# Side-chain changes in a minibinder for a Triticum ubiquitin-like protease domain protein

The starting design is an 88-residue helical minibinder that lies across the strands and neighboring loops of its target, a ubiquitin-like protease family profile domain-containing protein from Triticum. All structures here are models, and every verdict on binding is computed from them rather than measured.

Target sequence, possibly a single domain of the protein: MESHAHRASPDELYRLLLEPDFACHAIAGENTTRIMSIQRQFIGNEVKCNIANCRMVTIPAVMQHGWCCFNWDMMAHVITIMDPMAYQTEDTTRKTCLMYEADKIHDALFDCIEEFFTEWHCSRHSWTKKTPLLSTTTFTRYAC

Starting binder: GTNRERLIAFLRQFAAEVKEQDGLDDEDDDFDDDDLDDVLADYDEDEDLDDDEVGEAFVRGVFSVVAKYEPEYGDYYMDLFDRYYGRR

Co-folded model of the target and the binder:
């Protein structure tokens, strides 16, 4: 199967969803750029499009406290911590843990981007983190 | 179910944000009730989701949203979810 038969132009924006093992290796402090299963998520036949055109990266994570997802808005430079348990009164420890884990994943992500893509212009610096609460009145980032 | 309602509201908001990133006006691309039914198909509609179910449905929902708006890779992303959560 040639997955590139109808490949969008090199300038078309796209969204990347990484495998859960990425976050696992990143949180463990391993060098993700040297792990073959992670390399395949950025280069070779597993790469779906040019990372420089990536609009959004979504990274699921399995932690001791369950699943969550982290979302990088590559244009706004915002990391959204998508925690399904955020609707409760937050334990400060849980939020601190998620913020720390987001930082480790962020560094690993940009280590990989910088290692595998020389033309990319987005800095790993000056990112902000958001921890939206799940409620019947959801947050709106684009309507502010 | 409060957990179910919060999850649905979150997924709808997340899907709306993802759709807006492209500036596309394809009305058929909305993340609708059929998509939500697929995410929640394995859970009893008459009971709220417990903590483990919320986590699983949440991740499935996030994958489903991304898959919807990346149609060339949507099947791959849903297969990825199945590999890690392992339907039994």

Binder helix 1 sets Phe10 and Phe14 against target Met82, while its Asp22 forms a salt bridge with target Arg15. Helix 3 covers target Leu17, Trp67 and Cys69 with nonpolar side chains. Glu70, in the following loop, also pairs with target Arg15, and helix 4 runs along target Leu17, Glu19 and Pro20.

Each candidate is made from, and compared with, the working design, meaning the best so far. Residues belong to the binder unless marked as the target's.

## Loop position 73 and the N-terminal end

Tyr73→Leu leaves predicted binding about the same. The tyrosine only grazes target Lys48, whereas leucine rests against it, but the closer contact brings no clear advantage. The starting sequence remains the working design.

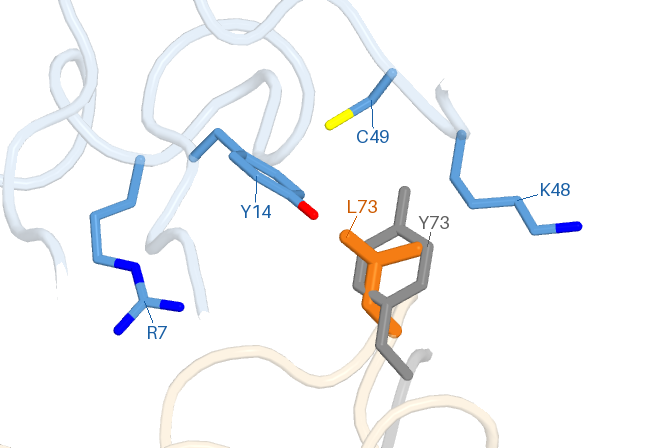
Tyr73→Leu, with the old side chain in gray, the new one in orange, and target Arg7, Tyr14, Lys48 and Cys49 in blue. Only one of the repeated predictions is pictured each time, with dashes for its possible hydrogen bonds; the description keeps to bonds found in a majority of the models.

Gly1→Met together with Tyr73→Leu ranks better. Glycine has no lasting contact, while methionine reaches target Tyr87, Thr136 and Phe139. Leu73 meets target Leu13 and Lys48, and the binder shifts to bring Leu7 and Phe10 onto target Trp67. Since Leu73 alone is neutral, the gain probably comes from Met1, by itself or in combination with it. Both changes enter the working design.

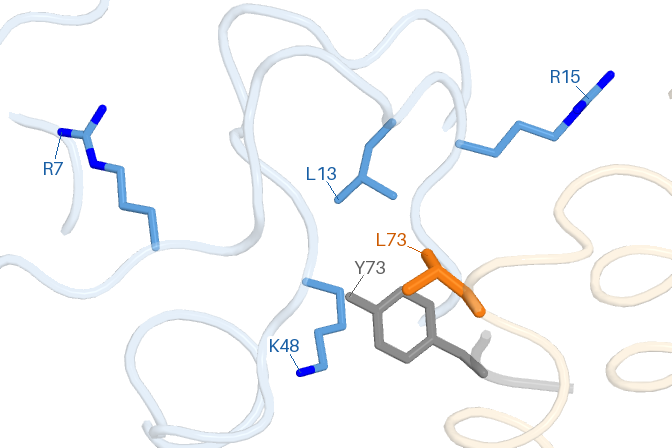
Tyr73→Leu beside target Arg7, Leu13, Arg15 and Lys48.

With Arg6→Thr and Ile8→Val, predicted binding is much weaker. Both shorten side chains on helix 1. Position 6 trades target Met85 for Tyr87, position 8 lets go of target Phe139, and Leu7 and Phe10 slide off target Trp67. Lost reach may be responsible, although the two changes cannot be judged separately.

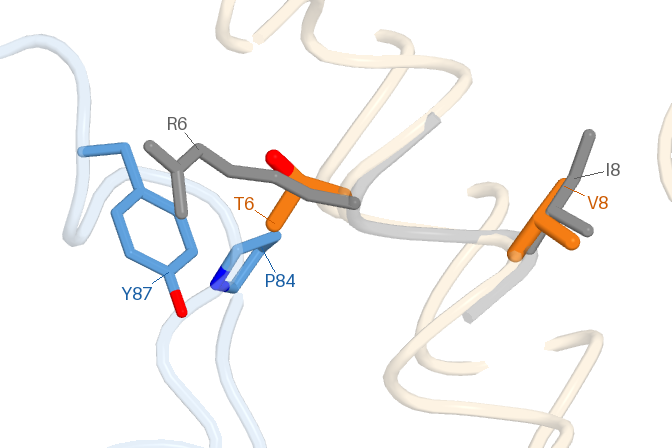
Arg6→Thr and Ile8→Val near target Pro84 and Tyr87, with the old binder superimposed on the new pose.

## Helices 3 and 4 and their connecting loop

The pair Glu70→Asp and Tyr76→Arg is strongly disfavored by the calculation. Aspartate keeps the salt bridge to target Arg15 but lacks glutamate's packing against target Tyr14 and Arg15. On helix 4, Tyr76 lies against target Glu46 and Lys48, where arginine finds no stable partner. Keeping the charge pair seems insufficient when the packing around it goes.

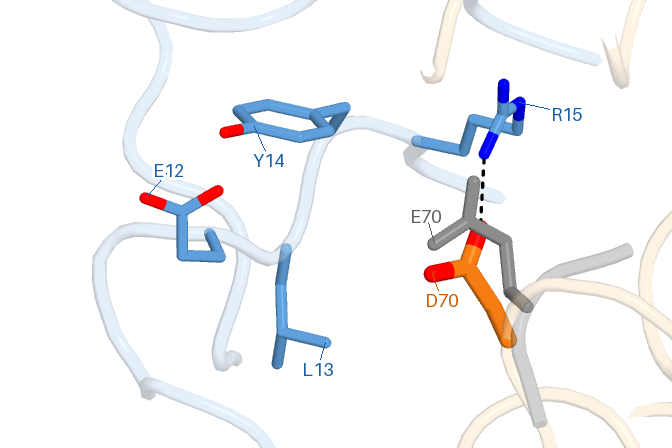
Glu70→Asp with target Glu12, Leu13, Tyr14 and Arg15.

A candidate carrying Phe58→Leu and Leu80→Tyr is predicted to bind more weakly. The Phe58 ring on helix 3 spans target Pro60, Val62, Trp67, Cys68 and Cys69, a largely nonpolar patch that the smaller leucine fails to hold. Either residue at position 80 touches target Glu19, so the missing Phe58 ring is the likelier cause, though it is not tested alone.

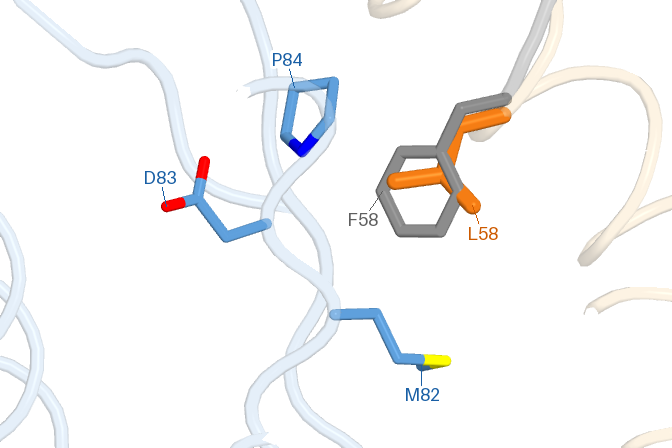
Phe58→Leu near target Met82, Asp83 and Pro84, with the old binder superimposed on the new pose.

Phe63→Val plus Glu70→Ile ranks far worse. Valine still meets target Leu17, though with a smaller side chain. Isoleucine touches target Arg15 but gives up the salt bridge and the contact with target Tyr14. The binder also moves, and Gln13 loses its hydrogen bonds to the target backbone, so part of the cost may arise away from either change.

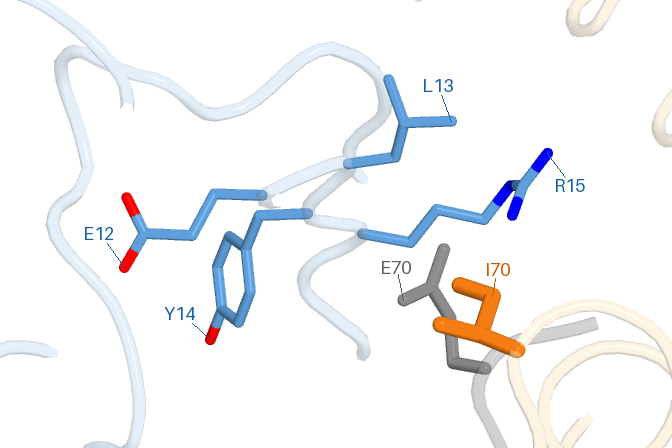
Glu70→Ile alongside target Glu12, Leu13, Tyr14 and Arg15.

## The face of helix 1 and its neighbors

Combining Phe10→Val, Val18→Tyr, Asp22→Glu and Tyr77→Asp is predicted to be very harmful. In the working design, Phe10 covers target Trp67, Cys69 and Met82, and Val18 sits against target Arg15 and Met56. Asp22 pairs with target Arg15 and Arg55, while Tyr77 leans on target Leu17. The candidate cannot be placed reliably, so its contacts are unknown. Removing two interface rings plausibly contributes.

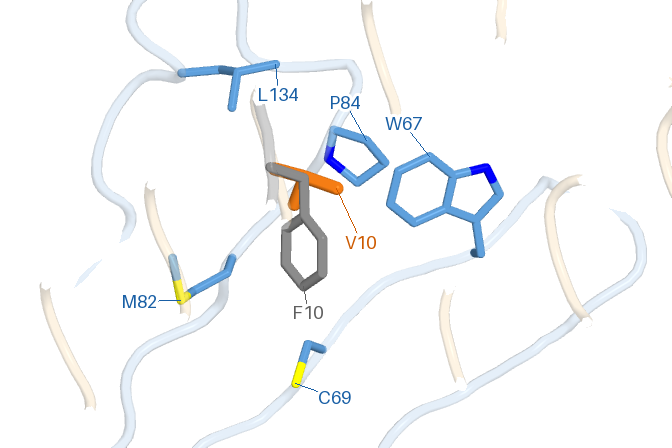
Phe10→Val overlaid on the earlier design's pose, with target Trp67, Cys69, Met82 and Leu134.

Predicted binding is far weaker with Phe10→Asp, Gln13→Phe, Phe14→Asp and Leu73→Tyr. The original residues at 10, 13 and 14 all converge on target Met82, and Leu73 touches target Leu13 and Lys48. No dependable arrangement emerges for this candidate. A reasonable inference is that two carboxylates, which are costly to take out of water, suit the nonpolar surface around target Met82 poorly.

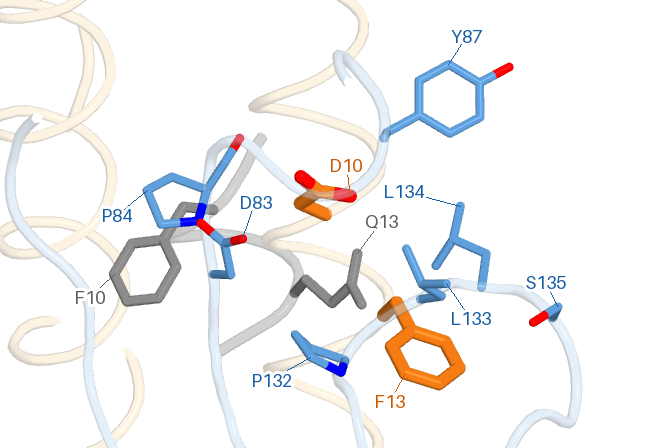
Gln13→Phe and Phe10→Asp with target Asp83, Pro84, Tyr87 and Pro132 through Ser135.

The calculation strongly disfavors the set Phe14→Tyr, Gln21→Arg, Phe58→Tyr and Arg83→Val. It adds hydroxyls to two rings that contact target Cys69 and puts a positive charge where Gln21 hydrogen-bonds with target Arg55. It also removes the salt bridge from Arg83 to target Glu46. Any of these could matter, and the modeled complex is too uncertain to tell them apart.

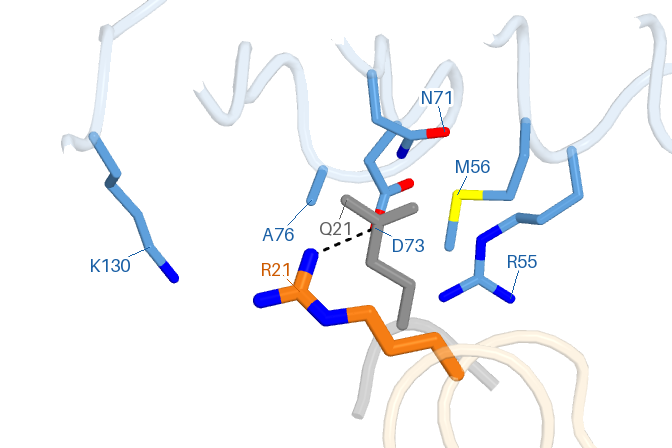
Gln21→Arg among target Arg55, Met56, Asn71, Asp73 and Lys130.

## Charged contacts around the interface

Asp22→Glu alone ranks far worse. Aspartate on helix 1 bridges target Arg15 and Arg55, whereas the glutamate version has no trustworthy placement. The charge is the same and the side chain just one methylene longer, which suggests that geometry matters here. This change may also be enough to explain the earlier candidate that contains it.

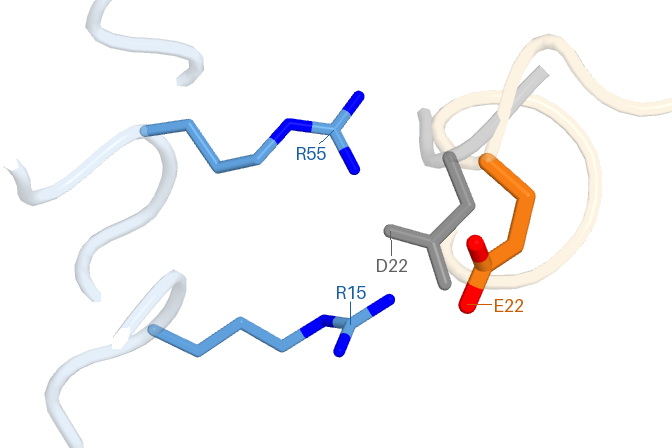
Asp22→Glu overlaid on the earlier design's pose, with target Arg15 and Arg55.

The Leu80→Arg candidate is predicted to bind much more weakly. Arginine keeps leucine's contact with target Glu19 and adds a salt bridge to it, so the local contacts do not explain the result. The binder repositions, however, and Phe10 leaves target Trp67 and Cys69. The new charge pair on helix 4 may come at the expense of nonpolar packing elsewhere.

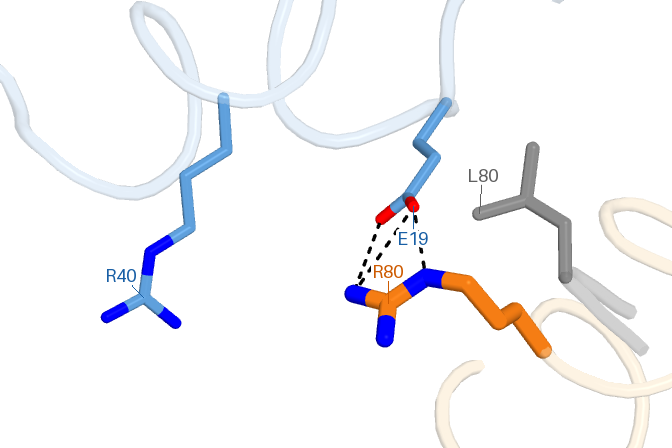
Leu80→Arg near target Glu19 and Arg40.

Glu17→Phe is predicted to be helpful. Glutamate on helix 1 touches target Met82 and pairs with target Lys130. Phenylalanine gives up that salt bridge and spreads over target Met56, Asn71, Thr80 and Met82. A broad ring appears to suit these uncharged strand residues better than a carboxylate does. Phe17 joins Met1 and Leu73 in the working design.

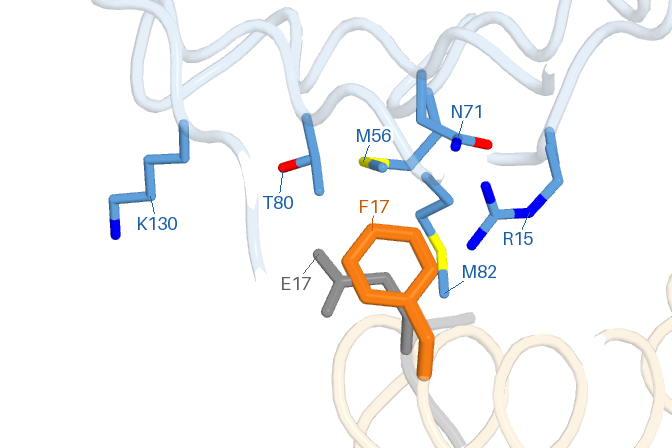
Glu17→Phe with target Met56, Asn71, Thr80, Met82 and Lys130.

Asp33→Glu is predicted to be harmless, with no clear gain. On helix 2, aspartate only brushes target Arg141, and glutamate makes no persistent contact. The position seems too peripheral for the added length to count, and the change is not kept.

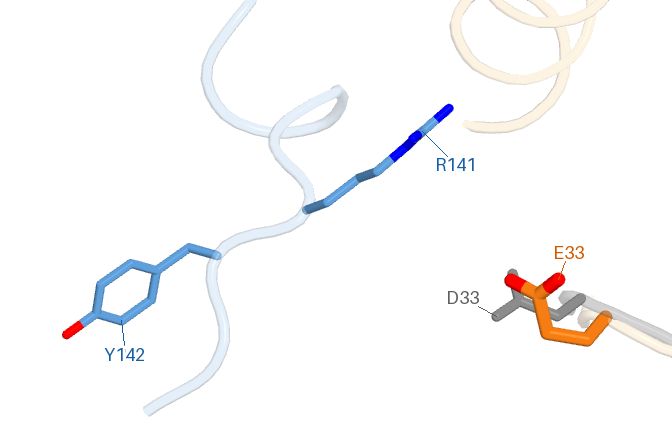
Asp33→Glu with target Arg141 and Tyr142.

When Glu70→Asp accompanies Tyr84→Arg, predicted binding is weaker. In the current working design, Glu70 lies against target Tyr14 and Arg15, hydrogen-bonds to the latter's backbone and pairs with target Arg55. Aspartate holds none of these. Arg84 replaces the tyrosine's packing along target Glu19, Pro20 and Asp21 with a salt bridge to target Glu19, but it also approaches target Arg40. Lost packing and charge repulsion may both contribute.

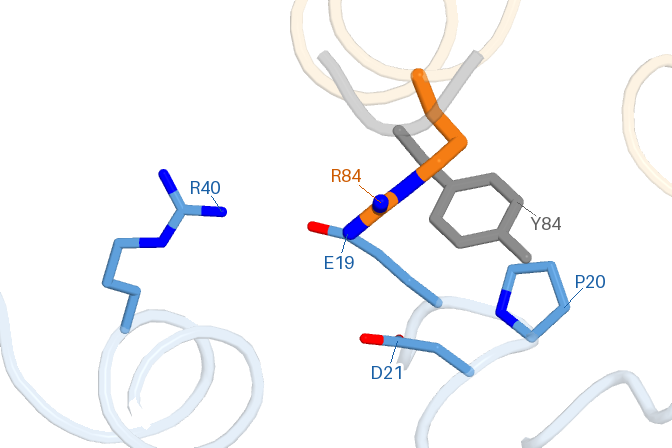
Tyr84→Arg beside target Glu19, Pro20, Asp21 and Arg40.

Phe63→Leu with Glu70→Pro is disfavored by the calculation. Leucine preserves the contact with target Leu17, but proline loses all of glutamate's interactions with target Tyr14, Arg15 and Arg55. Nearby Leu73 also parts from target Tyr14. The rigid proline may reshape the loop, although a cost from the smaller residue at 63 cannot be excluded.

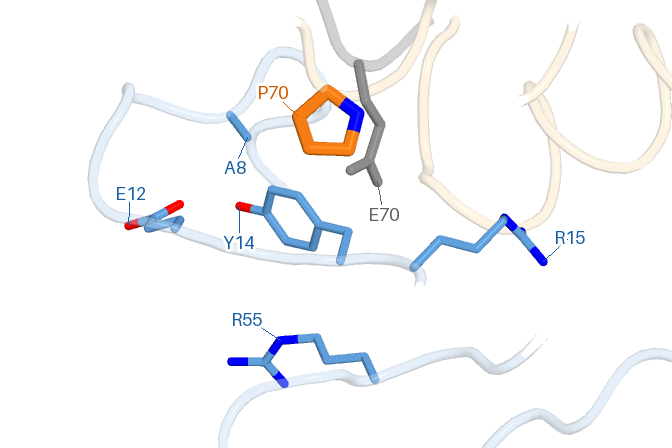
Glu70→Pro with target Glu12, Tyr14, Arg15 and Arg55.

## Helices 1 and 3 across the target's strands

The candidate with Gln13→Tyr, Asp33→Met, Gly55→Met and Glu70→Met is predicted to bind more tightly. Tyr13 exchanges glutamine's hydrogen bond to the backbone of target Ser135 for packing across target Met82, Pro132, Leu134 and Phe139. Where Gly55 hardly reaches target Val62, methionine covers target Val62, Gly66 and Trp67. Met70 stays against target Tyr14 and Arg15 without glutamate's polar bonds, and Met33 has no regular partner.

Wider nonpolar coverage from positions 13 and 55 is a plausible explanation, but the binder also shifts and no single change can be credited. All four pass into the working design.

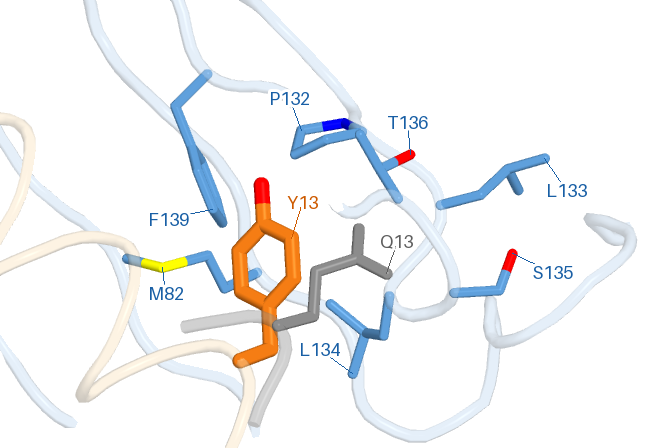
Gln13→Tyr among target Met82, Pro132, Leu134, Ser135 and Phe139.

Together, Ala9→Glu, Leu24→Tyr, Phe58→Met and Val66→Tyr rank worse. Position 9 still touches target Tyr87, and Tyr24 gains a hydrogen bond to target Arg7 where leucine has no steady partner. Tyr66 gives up valine's contact with target Leu17 and hydrogen-bonds to target Thr58 and the backbone of target Leu16. Met58 covers only part of the phenylalanine's patch, missing target Val62 and Cys68. The new hydrogen bonds apparently do not repay the lost packing.

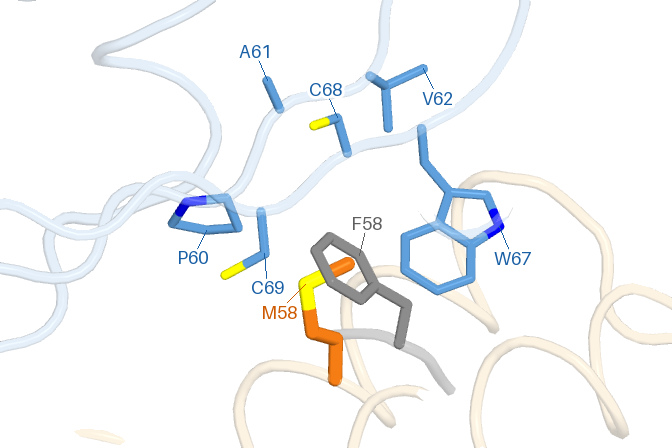
Phe58→Met with target Pro60, Val62, Trp67, Cys68 and Cys69.

Phe17→Ser is predicted to be harmful. The ring contacts target Asn71, Thr80, Met82 and Phe139, and serine retains only the last. Phe14 and Val62 also lose touch with target Cys69. With both glutamate and serine ranking below phenylalanine, this position seems to call for a large nonpolar side chain, and Phe17 stays.

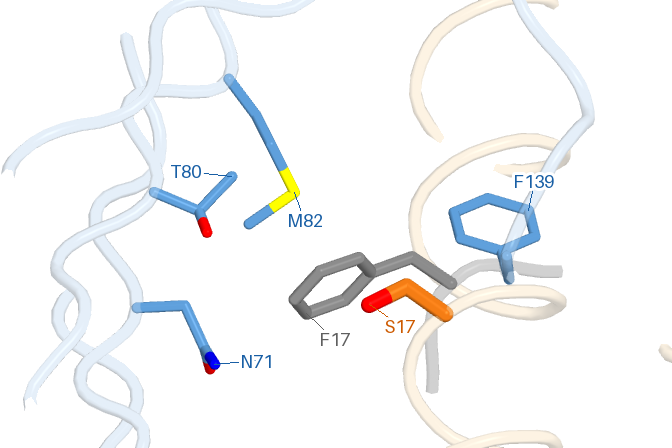
Phe17→Ser beside target Asn71, Thr80, Met82 and Phe139.

## The interface as a whole

The best design overall carries Gly1→Met, Gln13→Tyr, Glu17→Phe, Asp33→Met, Gly55→Met, Glu70→Met and Tyr73→Leu. It ranks far better than the start, and its interface is predicted with confidence.

Final binder: MTNRERLIAFLRYFAAFVKEQDGLDDEDDDFDMDDLDDVLADYDEDEDLDDDEVMEAFVRGVFSVVAKYMPELGDYYMDLFDRYYGRR

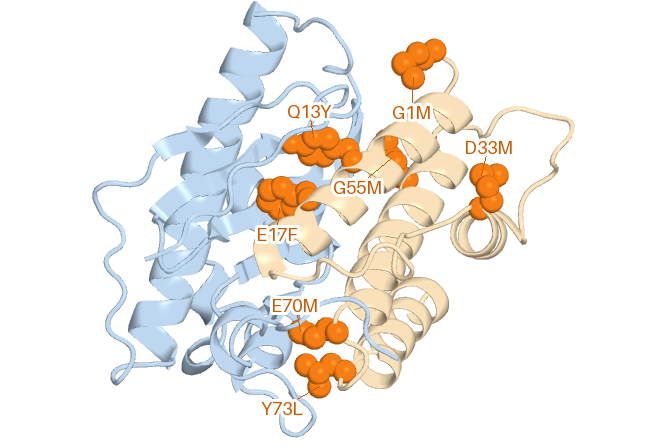
The final complex, with the target in pale blue, the binder in pale orange and side chains that differ from the start as orange spheres.

The predictions favor broad nonpolar coverage of the target's strands. On helix 1, this means aromatic rings at 10, 13, 14 and 17 around target Met82, with the most direct evidence for Phe17. On helix 3, it means Phe58 and Met55 over target Val62 and Trp67, while Phe63 and Val66 join Tyr77 of helix 4 on target Leu17. Most of these preferences are inferred from combined changes.

Around that core, the calculation favors the short Asp22 opposite target Arg15, and Leu80 and Tyr84 along target Glu19. Position 70 appears to need a long, flexible side chain that reaches target Tyr14 and Arg15, whether charged or not. The predictions argue against shrinking the central rings or putting charges in their place, lengthening Asp22, and accepting a new salt bridge or hydrogen bond at the price of existing packing.